The site addressed here on the long-chain acyl-CoA thioesterase FadM, from Pseudomonadota, poses a problem of shape complementarity. It is largely helical and nonpolar, with several alanines set among bulkier hydrophobic side chains and a few aspartates. A binder has to cover this uneven surface closely without burying polar groups that lack a partner. All structures and binding effects described here were computed, and none was measured.

Target sequence: MMPRPGFAFSTAFKVRYAEIDGQRVVFNSRYLEYADVAVTEFWEWTGIADALGDTWREMEFHVRRANVDYLKPLMLGDMVECSVRIERIGGSSLTKRFEIANQQGELCNVIELVSVNVHLPTGRPVPIEGDVRAFLEALMVAQPDRVA

Starting design, a 93-residue minibinder: MDEEGLSEEERKAIKELRRLAEEDTEESRKKLKKGLKEALKKFVGMSDEEIEEVLSGGDPFIILRKMAKNRDFNIYLVVHILSVIKIYLRQQQ

This is the structural model for those sequences.
């Protein structure tokens, strides 16, 4: 994979016919599913679970906000390249950016997701600290700079 | 840094690397590159090829993945090394 400028990681997969809506393009909500697949592979690729074990597995990030820009539709048979980076680490929040391109390298979709680490029984935010924060900071340092 | 579990050897290496990074002269940049290669070999176990890729602006995530496979790794050491690498790379621009 050759990630887009500013990204260290991307994953690729084909659009499936089940993802096509009545207008013969990928249905708008499917882009969030692509982001979810990509972020799952991103975490695996970083090795964070191997490094931190249960400390990582106990994190409960829940999406607080999603901003999605629909720039160019994806069609049946297109190859999706979804690039992922960590954009910002807050006190309890994590902002990720996704850029989704087709096989011609055309930017089709941009997603920013803000997630909050929460304590499930109470719903309260839990600070990102300790080894988890250090690892996430290492990821941010390792990423190429992104030109806005 | 000692509260972060760094060995004396690791702490000394990071201190010297940061000192060299602050100077940002042609001579200090050569010494910094050499010091980074030594640190990456010794503390991370990277090959010469992996080191050259990282120090040429390639994929620094190799460092994280190698350290993640070592159950005794110290993430704070990794953060320090990556931070110095980023300064070094900016100096090459």
């Amino acid at each position: 994979m050759m990630p887009r400028p500013g990204f260290a990681f991307s994953t690729a997969f084909k659009v499936r016919y089940a993802e096509i809506d009545g207008q013969r393009v990928v249905f708008n909500s499917r882009y969030l599913e692509y982001a979810d697949v990509a972020v799952t592979e991103f975490w695996e690729w970083t090795g964070i679970a191997d490094a931190l074990g249960d400390t990582w597995r106990e994190m409960e990030f829940h999406v607080r906000r999603a901003n999605v820009d629909y720039l160019k539709p994806l069609m049946l048979g297109d190859m999706v390249e979804c690039s992922v980076r960590i954009e910002r680490i807050g006190g309890s929040s994590l902002t990720k950016r996704f850029e989704i391109a087709n096989q011609q390298g055309e930017l089709c979709n941009v997603i920013e997701l803000v997630s909050v680490n929460v304590h499930l029984p109470t719903g309260r935010p839990v600070p990102i600290e300790g080894d988890v924060r250090a690892f996430l900071e290492a990821l941010m340092v390792a990423q190429p700079d992104r030109v806005a | 840094m000692d509260e972060e579990g760094l060995s004396e050897e690791e702490r000394k290496a990071i201190k010297e690397l940061r000192r060299l990074a602050e100077e940002d002269t042609e001579e200090s940049r050569k010494k910094l590159k050499k010091g980074l290669k030594e640190a990456l070999k010794k503390f991370v176990g990277m090959s010469d090829e992996e080191i050259e890729e990282v120090l040429s602006g390639g994929d620094p995530f190799i460092i994280l993945r190698k350290m993640a496979k070592n159950r005794d790794f110290n993430i704070y050491l990794v953060v320090h090394i990556l931070s110095v690498i980023k300064i070094y790379l900016r100096q090459q621009q």

The binder met the target with its fourth and fifth helices and the loop between them. Helix 4 lay against target residues that included Trp45, Ala51 and Leu139, while helix 5 followed the target from Ala134 to Asp145. Each design was compared with the reference, meaning the best design up to that point, which at first was the starting sequence.

The first design combined Ala68 to Pro with Leu82 to Ala and was expected to reduce affinity. It yielded no reliable model of the complex. In the reference, Ala68 of helix 4 sat against the target's Gly47 and Ala51, and Leu82 of helix 5 covered its Ala138, Val141 and Ala142. Proline removes a helical hydrogen bond, and alanine has little of leucine's reach, so either could have been responsible.

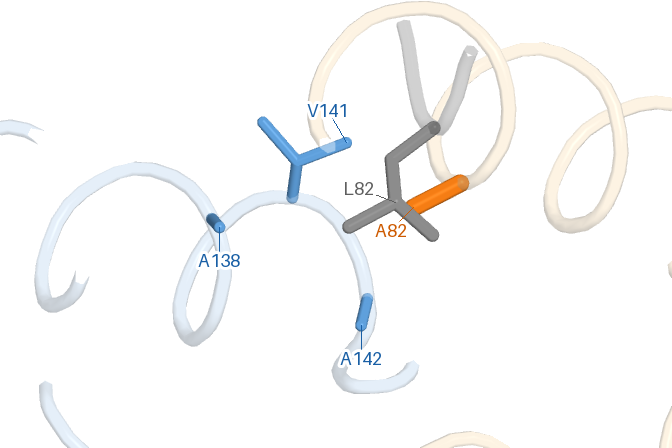
Leu82 to Ala beside target Ala138, Val141 and Ala142, with the old side chain gray, the new one orange and the target's residues blue. Here and below, any dashes link polar atoms that lie close in one sampled model; the description keeps to bonds found in a majority of the models.

Asp59 to Asn, together with Arg65 to Tyr, came out behind in the prediction. The loop residue Asp59 had only grazed the target's Trp45, whereas Arg65 of helix 4 had rested against it. A rigid ring may follow that indole less easily than a flexible arginine, but the new binding mode was too uncertain to test the idea.

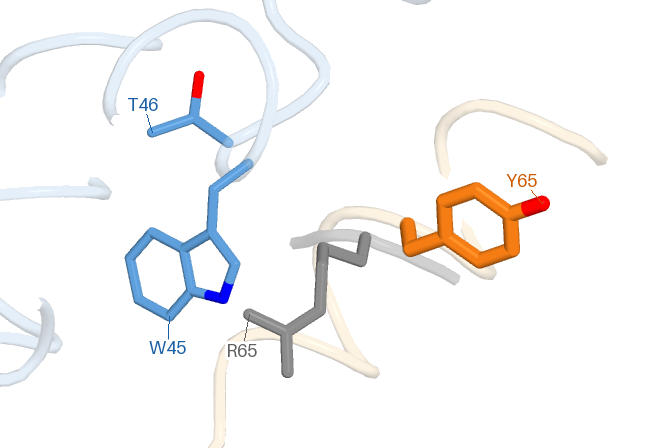
Arg65 to Tyr near target Trp45 and Thr46.

Pairing Phe61 to Leu with Arg65 to Tyr was computed to be unfavorable. Phe61, on helix 4, had spanned the target's Ala8, Trp45, Leu139, Ala142 and Gln143, and leucine offers no flat face to such a patch. Again the binder could not be placed with confidence. Tyr65 was common to this design and the previous one, which made it a suspect, although it was never tried alone.

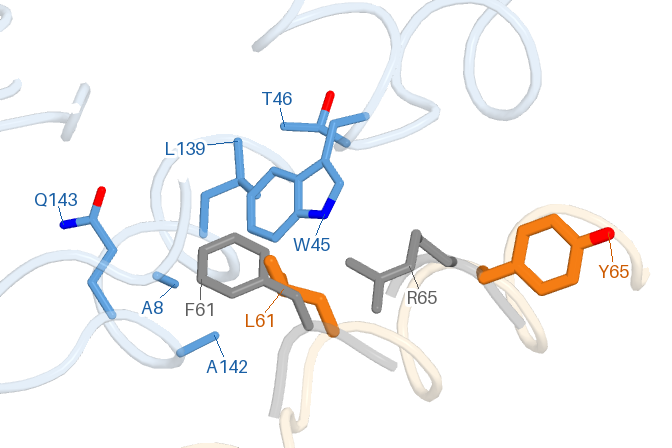
Phe61 to Leu and Arg65 to Tyr among target Ala8, Trp45, Thr46, Leu139, Ala142 and Gln143.

Arg71 to Lys with Tyr76 to Ile left predicted affinity about unchanged, and the starting design remained the reference. Neither basic residue at loop position 71 engaged the target consistently. On helix 5, isoleucine gave up the contact Tyr76 had made with target Ala134. Elsewhere, binder Pro60 reached target Ala8 and binder Lys86 lost its nonpolar contact with Val141. The tyrosine's contact therefore looked dispensable in this background.

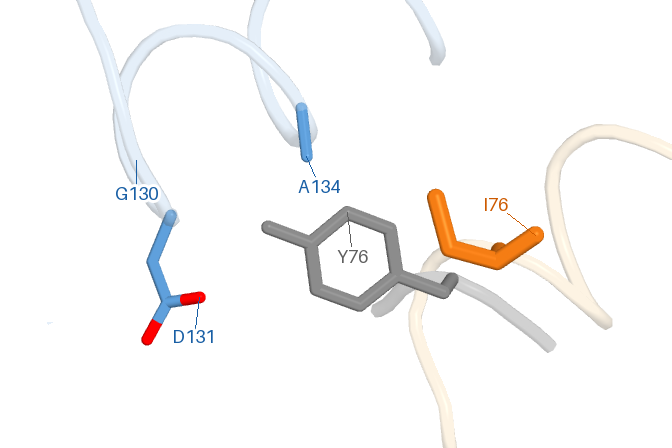
Tyr76 to Ile near target Gly130, Asp131 and Ala134.

The next design carried Phe61 to His and Ser83 to Glu. It was expected to enhance affinity and became the reference. Histidine kept a flat ring against the target's Trp45, Ala142 and Gln143, although it no longer reached Ala8 or Leu139. On helix 5, Glu83 lay against target Val141, which serine had only brushed, presumably by using its extra methylene group. The binder's Phe73 also picked up target Phe135. The gain could not be divided between the two mutations.

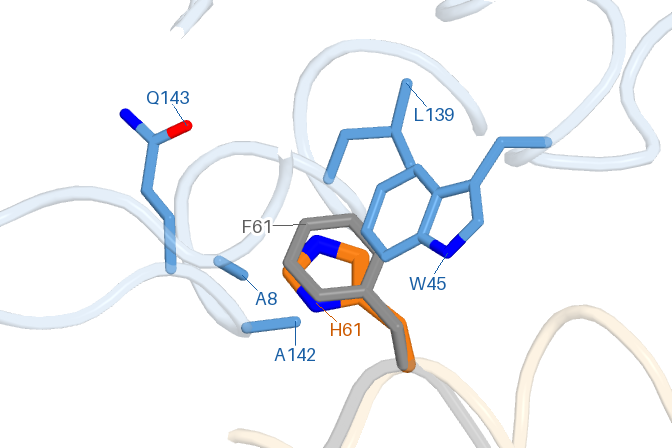
Phe61 to His with target Ala8, Trp45, Leu139, Ala142 and Gln143.

Phe73 to Tyr and Val79 to Ile together came out far ahead in the prediction, and both were carried forward. In the connecting loop, tyrosine stayed on target Ala51 but left Phe135. On helix 5, valine had touched only target Ala138, while isoleucine, one carbon larger, covered Ala134 as well. Alanines leave room above a helix, and the added bulk plausibly filled it. The binder's His61 also reached Leu139 and formed a hydrogen bond to its backbone, an interaction that a phenylalanine ring could not have made.

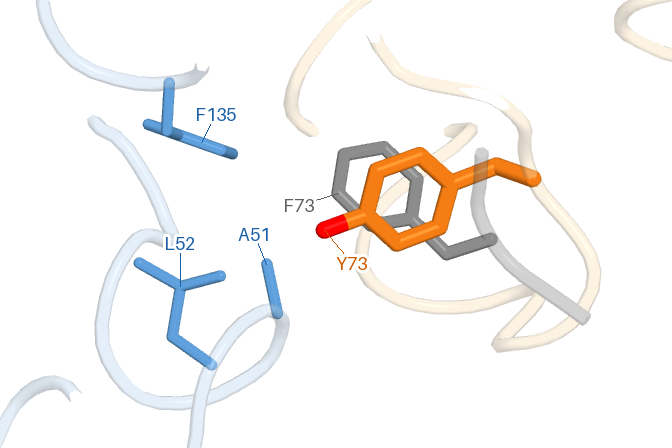
Phe73 to Tyr beside target Ala51, Leu52 and Phe135.

Tyr76 to His with Ile79 to Pro was far inferior by the score. His76 kept target Ala134, added Gly130 and hydrogen-bonded to Asp131, while Pro79 touched Glu137 and Ala138 in place of Ala134 and Ala138. Binder Ile75 and Val78 gained contacts too. Yet on helix 4, His61 lost Leu139, including the hydrogen bond, and Arg65 lost a contact with target Thr46. A proline within helix 5 may have altered how both helices sat, at a cost the new contacts did not repay.

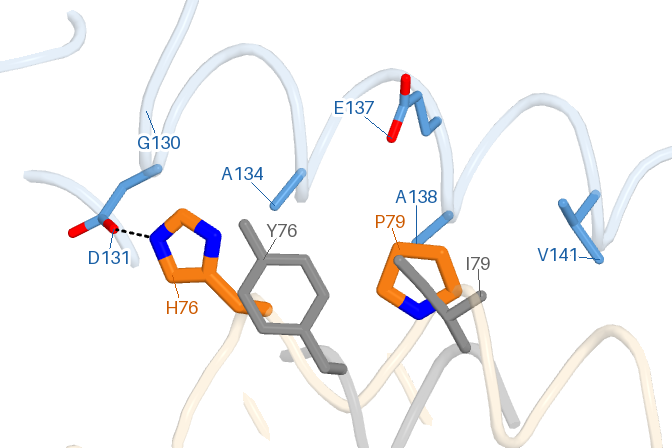
Ile79 to Pro and Tyr76 to His along target Gly130, Asp131, Ala134, Glu137, Ala138 and Val141.

A design with Leu64 to Phe and Tyr76 to His was expected to reduce affinity sharply. Phe64, on helix 4, retained leucine's contacts with the target's Phe135, Ala138 and Leu139 and added Ala142. However, the binder's His61, one turn away, lost both Leu139 and Gln143, suggesting that the larger ring crowded this part of the interface. His76 hardly reached target Ala134 this time and may have shared the blame.

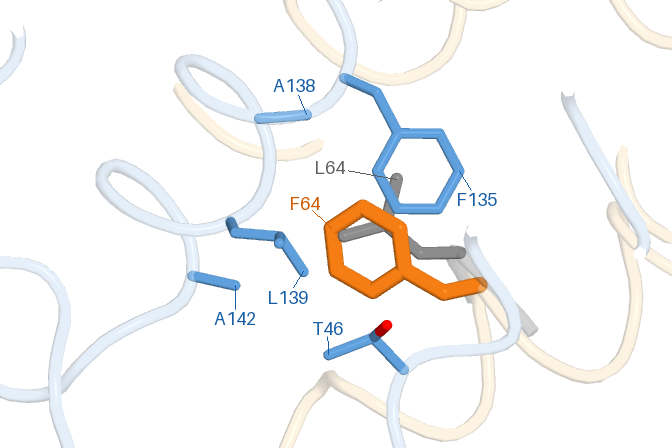
Leu64 to Phe amid target Thr46, Phe135, Ala138, Leu139 and Ala142.

Leu64 to Phe alongside Leu82 to Phe was computed to be strongly unfavorable. No dependable arrangement of the two proteins emerged. Both leucines had touched target Ala138, from different binder helices, with Leu82 also on Ala142. Two rigid rings converging there may have been more than the space could hold.

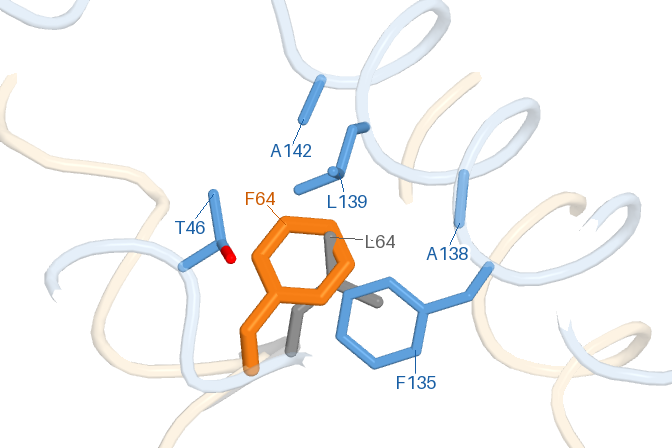
Leu64 to Phe, from the design that also carried Leu82 to Phe, near target Thr46, Phe135, Ala138, Leu139 and Ala142.

Tyr73 to Phe and Glu83 to Asp, taken together, fell far behind in the prediction. Phe73 kept target Ala51 and regained Phe135, while the shorter Asp83 retained only a glancing contact with Val141. Removing one hydroxyl and one methylene had thus mattered more than the contacts suggested. The result pointed to the tyrosine hydroxyl, the reach of glutamate, or both.

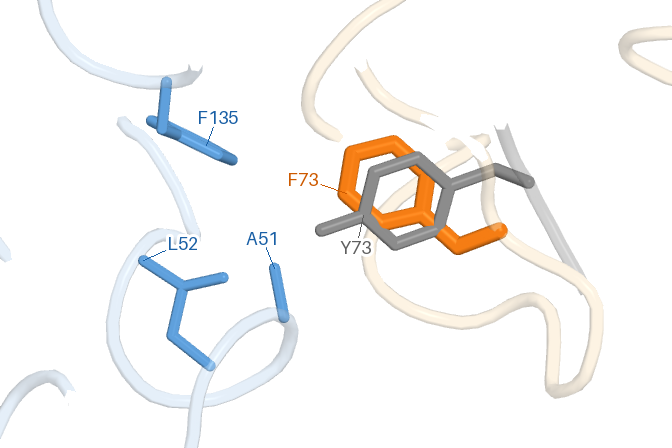
Tyr73 to Phe next to target Ala51, Leu52 and Phe135.

Tyr73 to Leu with Ile75 to Val was expected to hurt considerably. Leucine in the loop made no lasting contact with the target, leaving Ala51 without its aromatic partner. On helix 5, Val75 held target Ala134 but fell short of Phe135, which the binder's Met67 now touched. His61 again lost Leu139 and Gln143. Trimming these neighboring side chains appeared to unsettle the interface well beyond the loop.

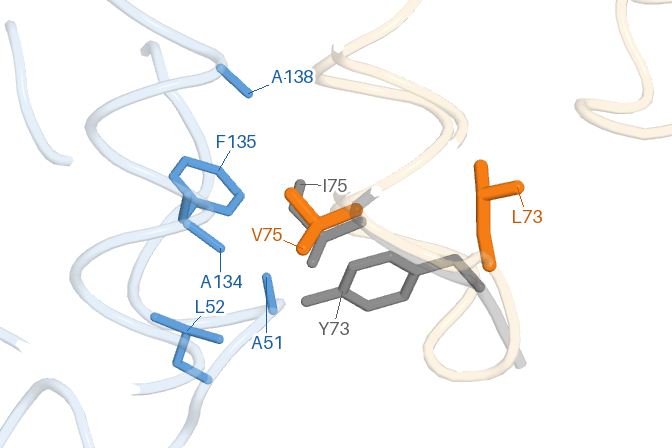
Ile75 to Val and Tyr73 to Leu with target Ala51, Leu52, Ala134, Phe135 and Ala138.

The combination of Ile79 to Val and Lys86 to Gln was inferior by the score. Valine again covered target Ala138 but not Ala134. Farther along helix 5, Lys86 had hydrogen-bonded to the backbone of target Val141 and Gln143 and formed a salt bridge with Asp145. Glutamine bonded to the backbone of Val141 and Ala142 and lay against Val141, but had no charge to offer the aspartate. Either loss could explain the decline, which a new contact between binder Ala68 and target Asp50 did not offset.

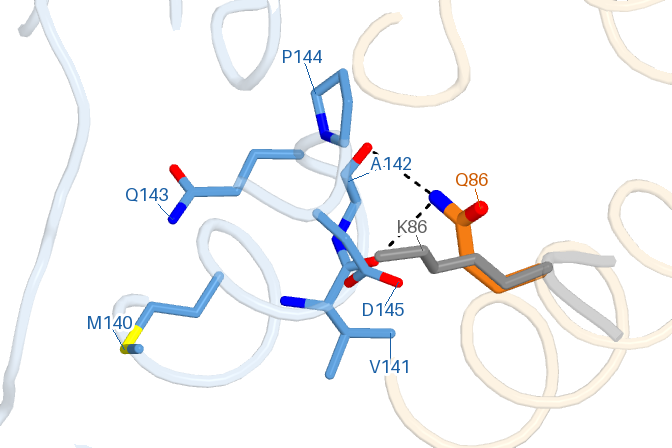
Lys86 to Gln beside the target stretch from Met140 to Asp145.

Arg65 to Asn with Leu82 to Glu was predicted to cause a large drop in affinity. The position of the binder could no longer be trusted. Asparagine is probably too short to lie along the target's Trp45 and Thr46 as arginine had. Glutamate at 82 would bring a carboxylate onto target Ala138 and Ala142, whose methyl groups cannot replace the water it would shed.

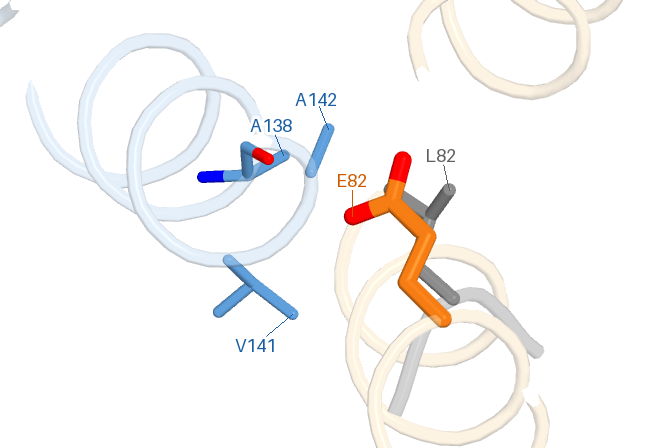
Leu82 to Glu facing target Ala138, Val141 and Ala142.

Tyr76 to Met and Arg90 to Lys, both on helix 5, were computed to be unfavorable. Methionine did not maintain the contact with target Ala134, and the binder's His61 lost its nonpolar contact with Leu139. Lys90 preserved arginine's salt bridge to target Asp145. Since Ile76 had earlier left Ala134 without an evident penalty, the contacts gave no firm explanation.

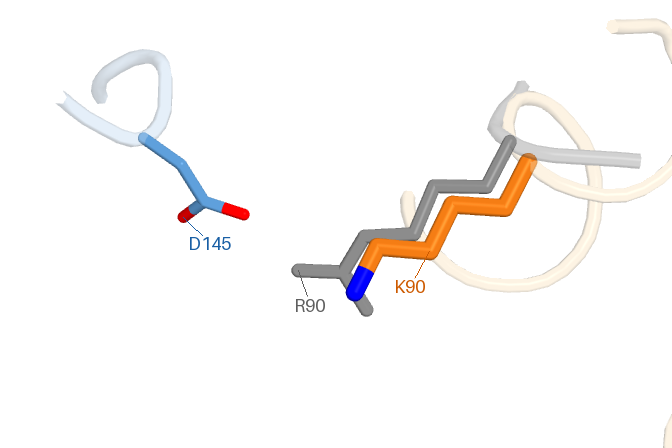
Arg90 to Lys with target Asp145.

Gly5 to Asn with Asn70 to His was expected to help, and this design became the reference. Neither position, one in an N-terminal loop and the other on helix 4, made a persistent target contact before or after. Along helix 4, Met67 gained the target's Phe135 as Leu64 lost it, and Ala68 reached target Asp50. Any benefit was presumably indirect, and these small shifts did not establish its cause.

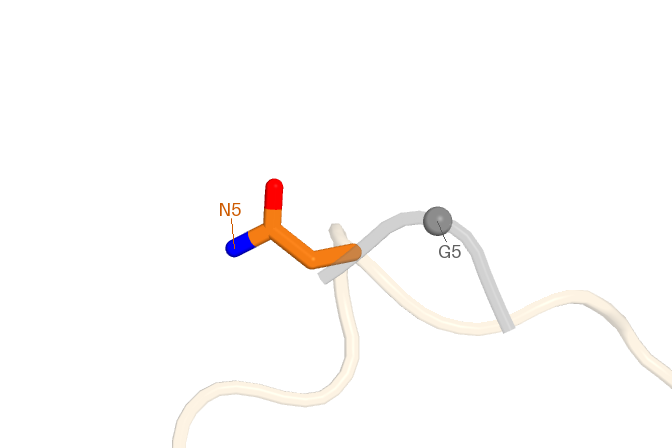
Gly5 to Asn, with no target residue near enough to be drawn.

Ala68 to Leu combined with Ile79 to Pro came out far behind in the prediction. Leu68 touched the target's Phe135 instead of Asp50 and Ala51, and Pro79 again traded Ala134 for Glu137. The binder's Met1 reached target Glu137 and Val141, and its Arg71 bonded to the backbone of Ala51. As in the earlier design with Pro79, His61 lost Leu139 and Arg65 lost Thr46. That repetition implicated the proline, though the bulk of Leu68 may have contributed.

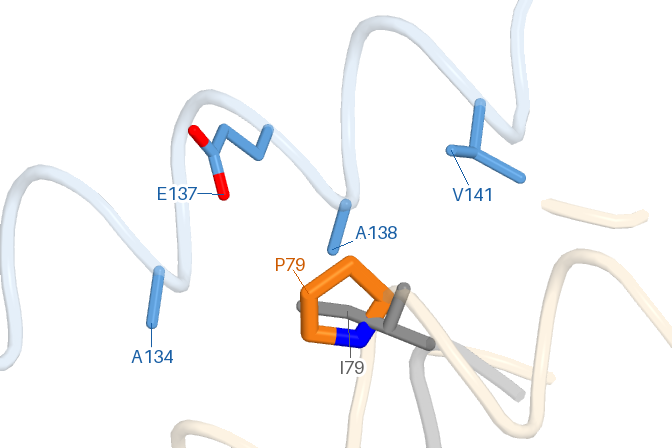
Ile79 to Pro over target Ala134, Glu137, Ala138 and Val141.

The best design overall was the one that introduced Asn5 and His70 on top of His61, Tyr73, Ile79 and Glu83. It was far superior to the start by the score, and its interface was modelled with confidence. In that model the binder's Tyr73 hydrogen-bonded to the backbone of target Ala51, suggesting a role for its hydroxyl.

Final design: MDEENLSEEERKAIKELRRLAEEDTEESRKKLKKGLKEALKKFVGMSDEEIEEVLSGGDPHIILRKMAKHRDYNIYLVIHILEVIKIYLRQQQ

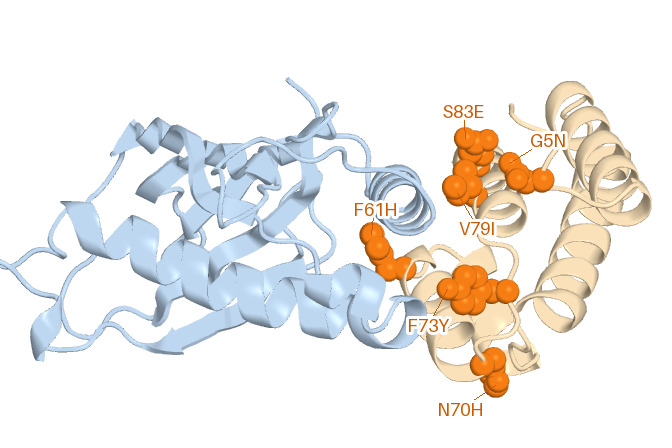
The final complex, with the target pale blue, the binder pale orange and the side chains that differ from the start shown as orange spheres.

Because mutations always came in pairs, preferences at single positions remained inferences. The predictions favored closely fitted aliphatic side chains over the target's Ala134, Phe135, Ala138 and Leu139, namely leucine at binder positions 64 and 82 and isoleucine at 75 and 79. Around them, they favored rings that could also hydrogen-bond to target backbone, with His61 at Leu139 and Tyr73 at Ala51. Long side chains served the margins: Arg65 along the target's Trp45 and Thr46, Glu83 against its Val141, and positively charged Lys86 and Arg90 at its Asp145. Position 68 was best left as alanine, while the need for Tyr76 was less clear. The predictions argued against proline in either contact helix, phenylalanine in place of the central leucines, a small or acidic residue at 82, and shorter side chains at 73, 75 and 83. Above all, they favored keeping both helices seated, since added contacts did not rescue designs in which His61 lost its hold on the target's Leu139.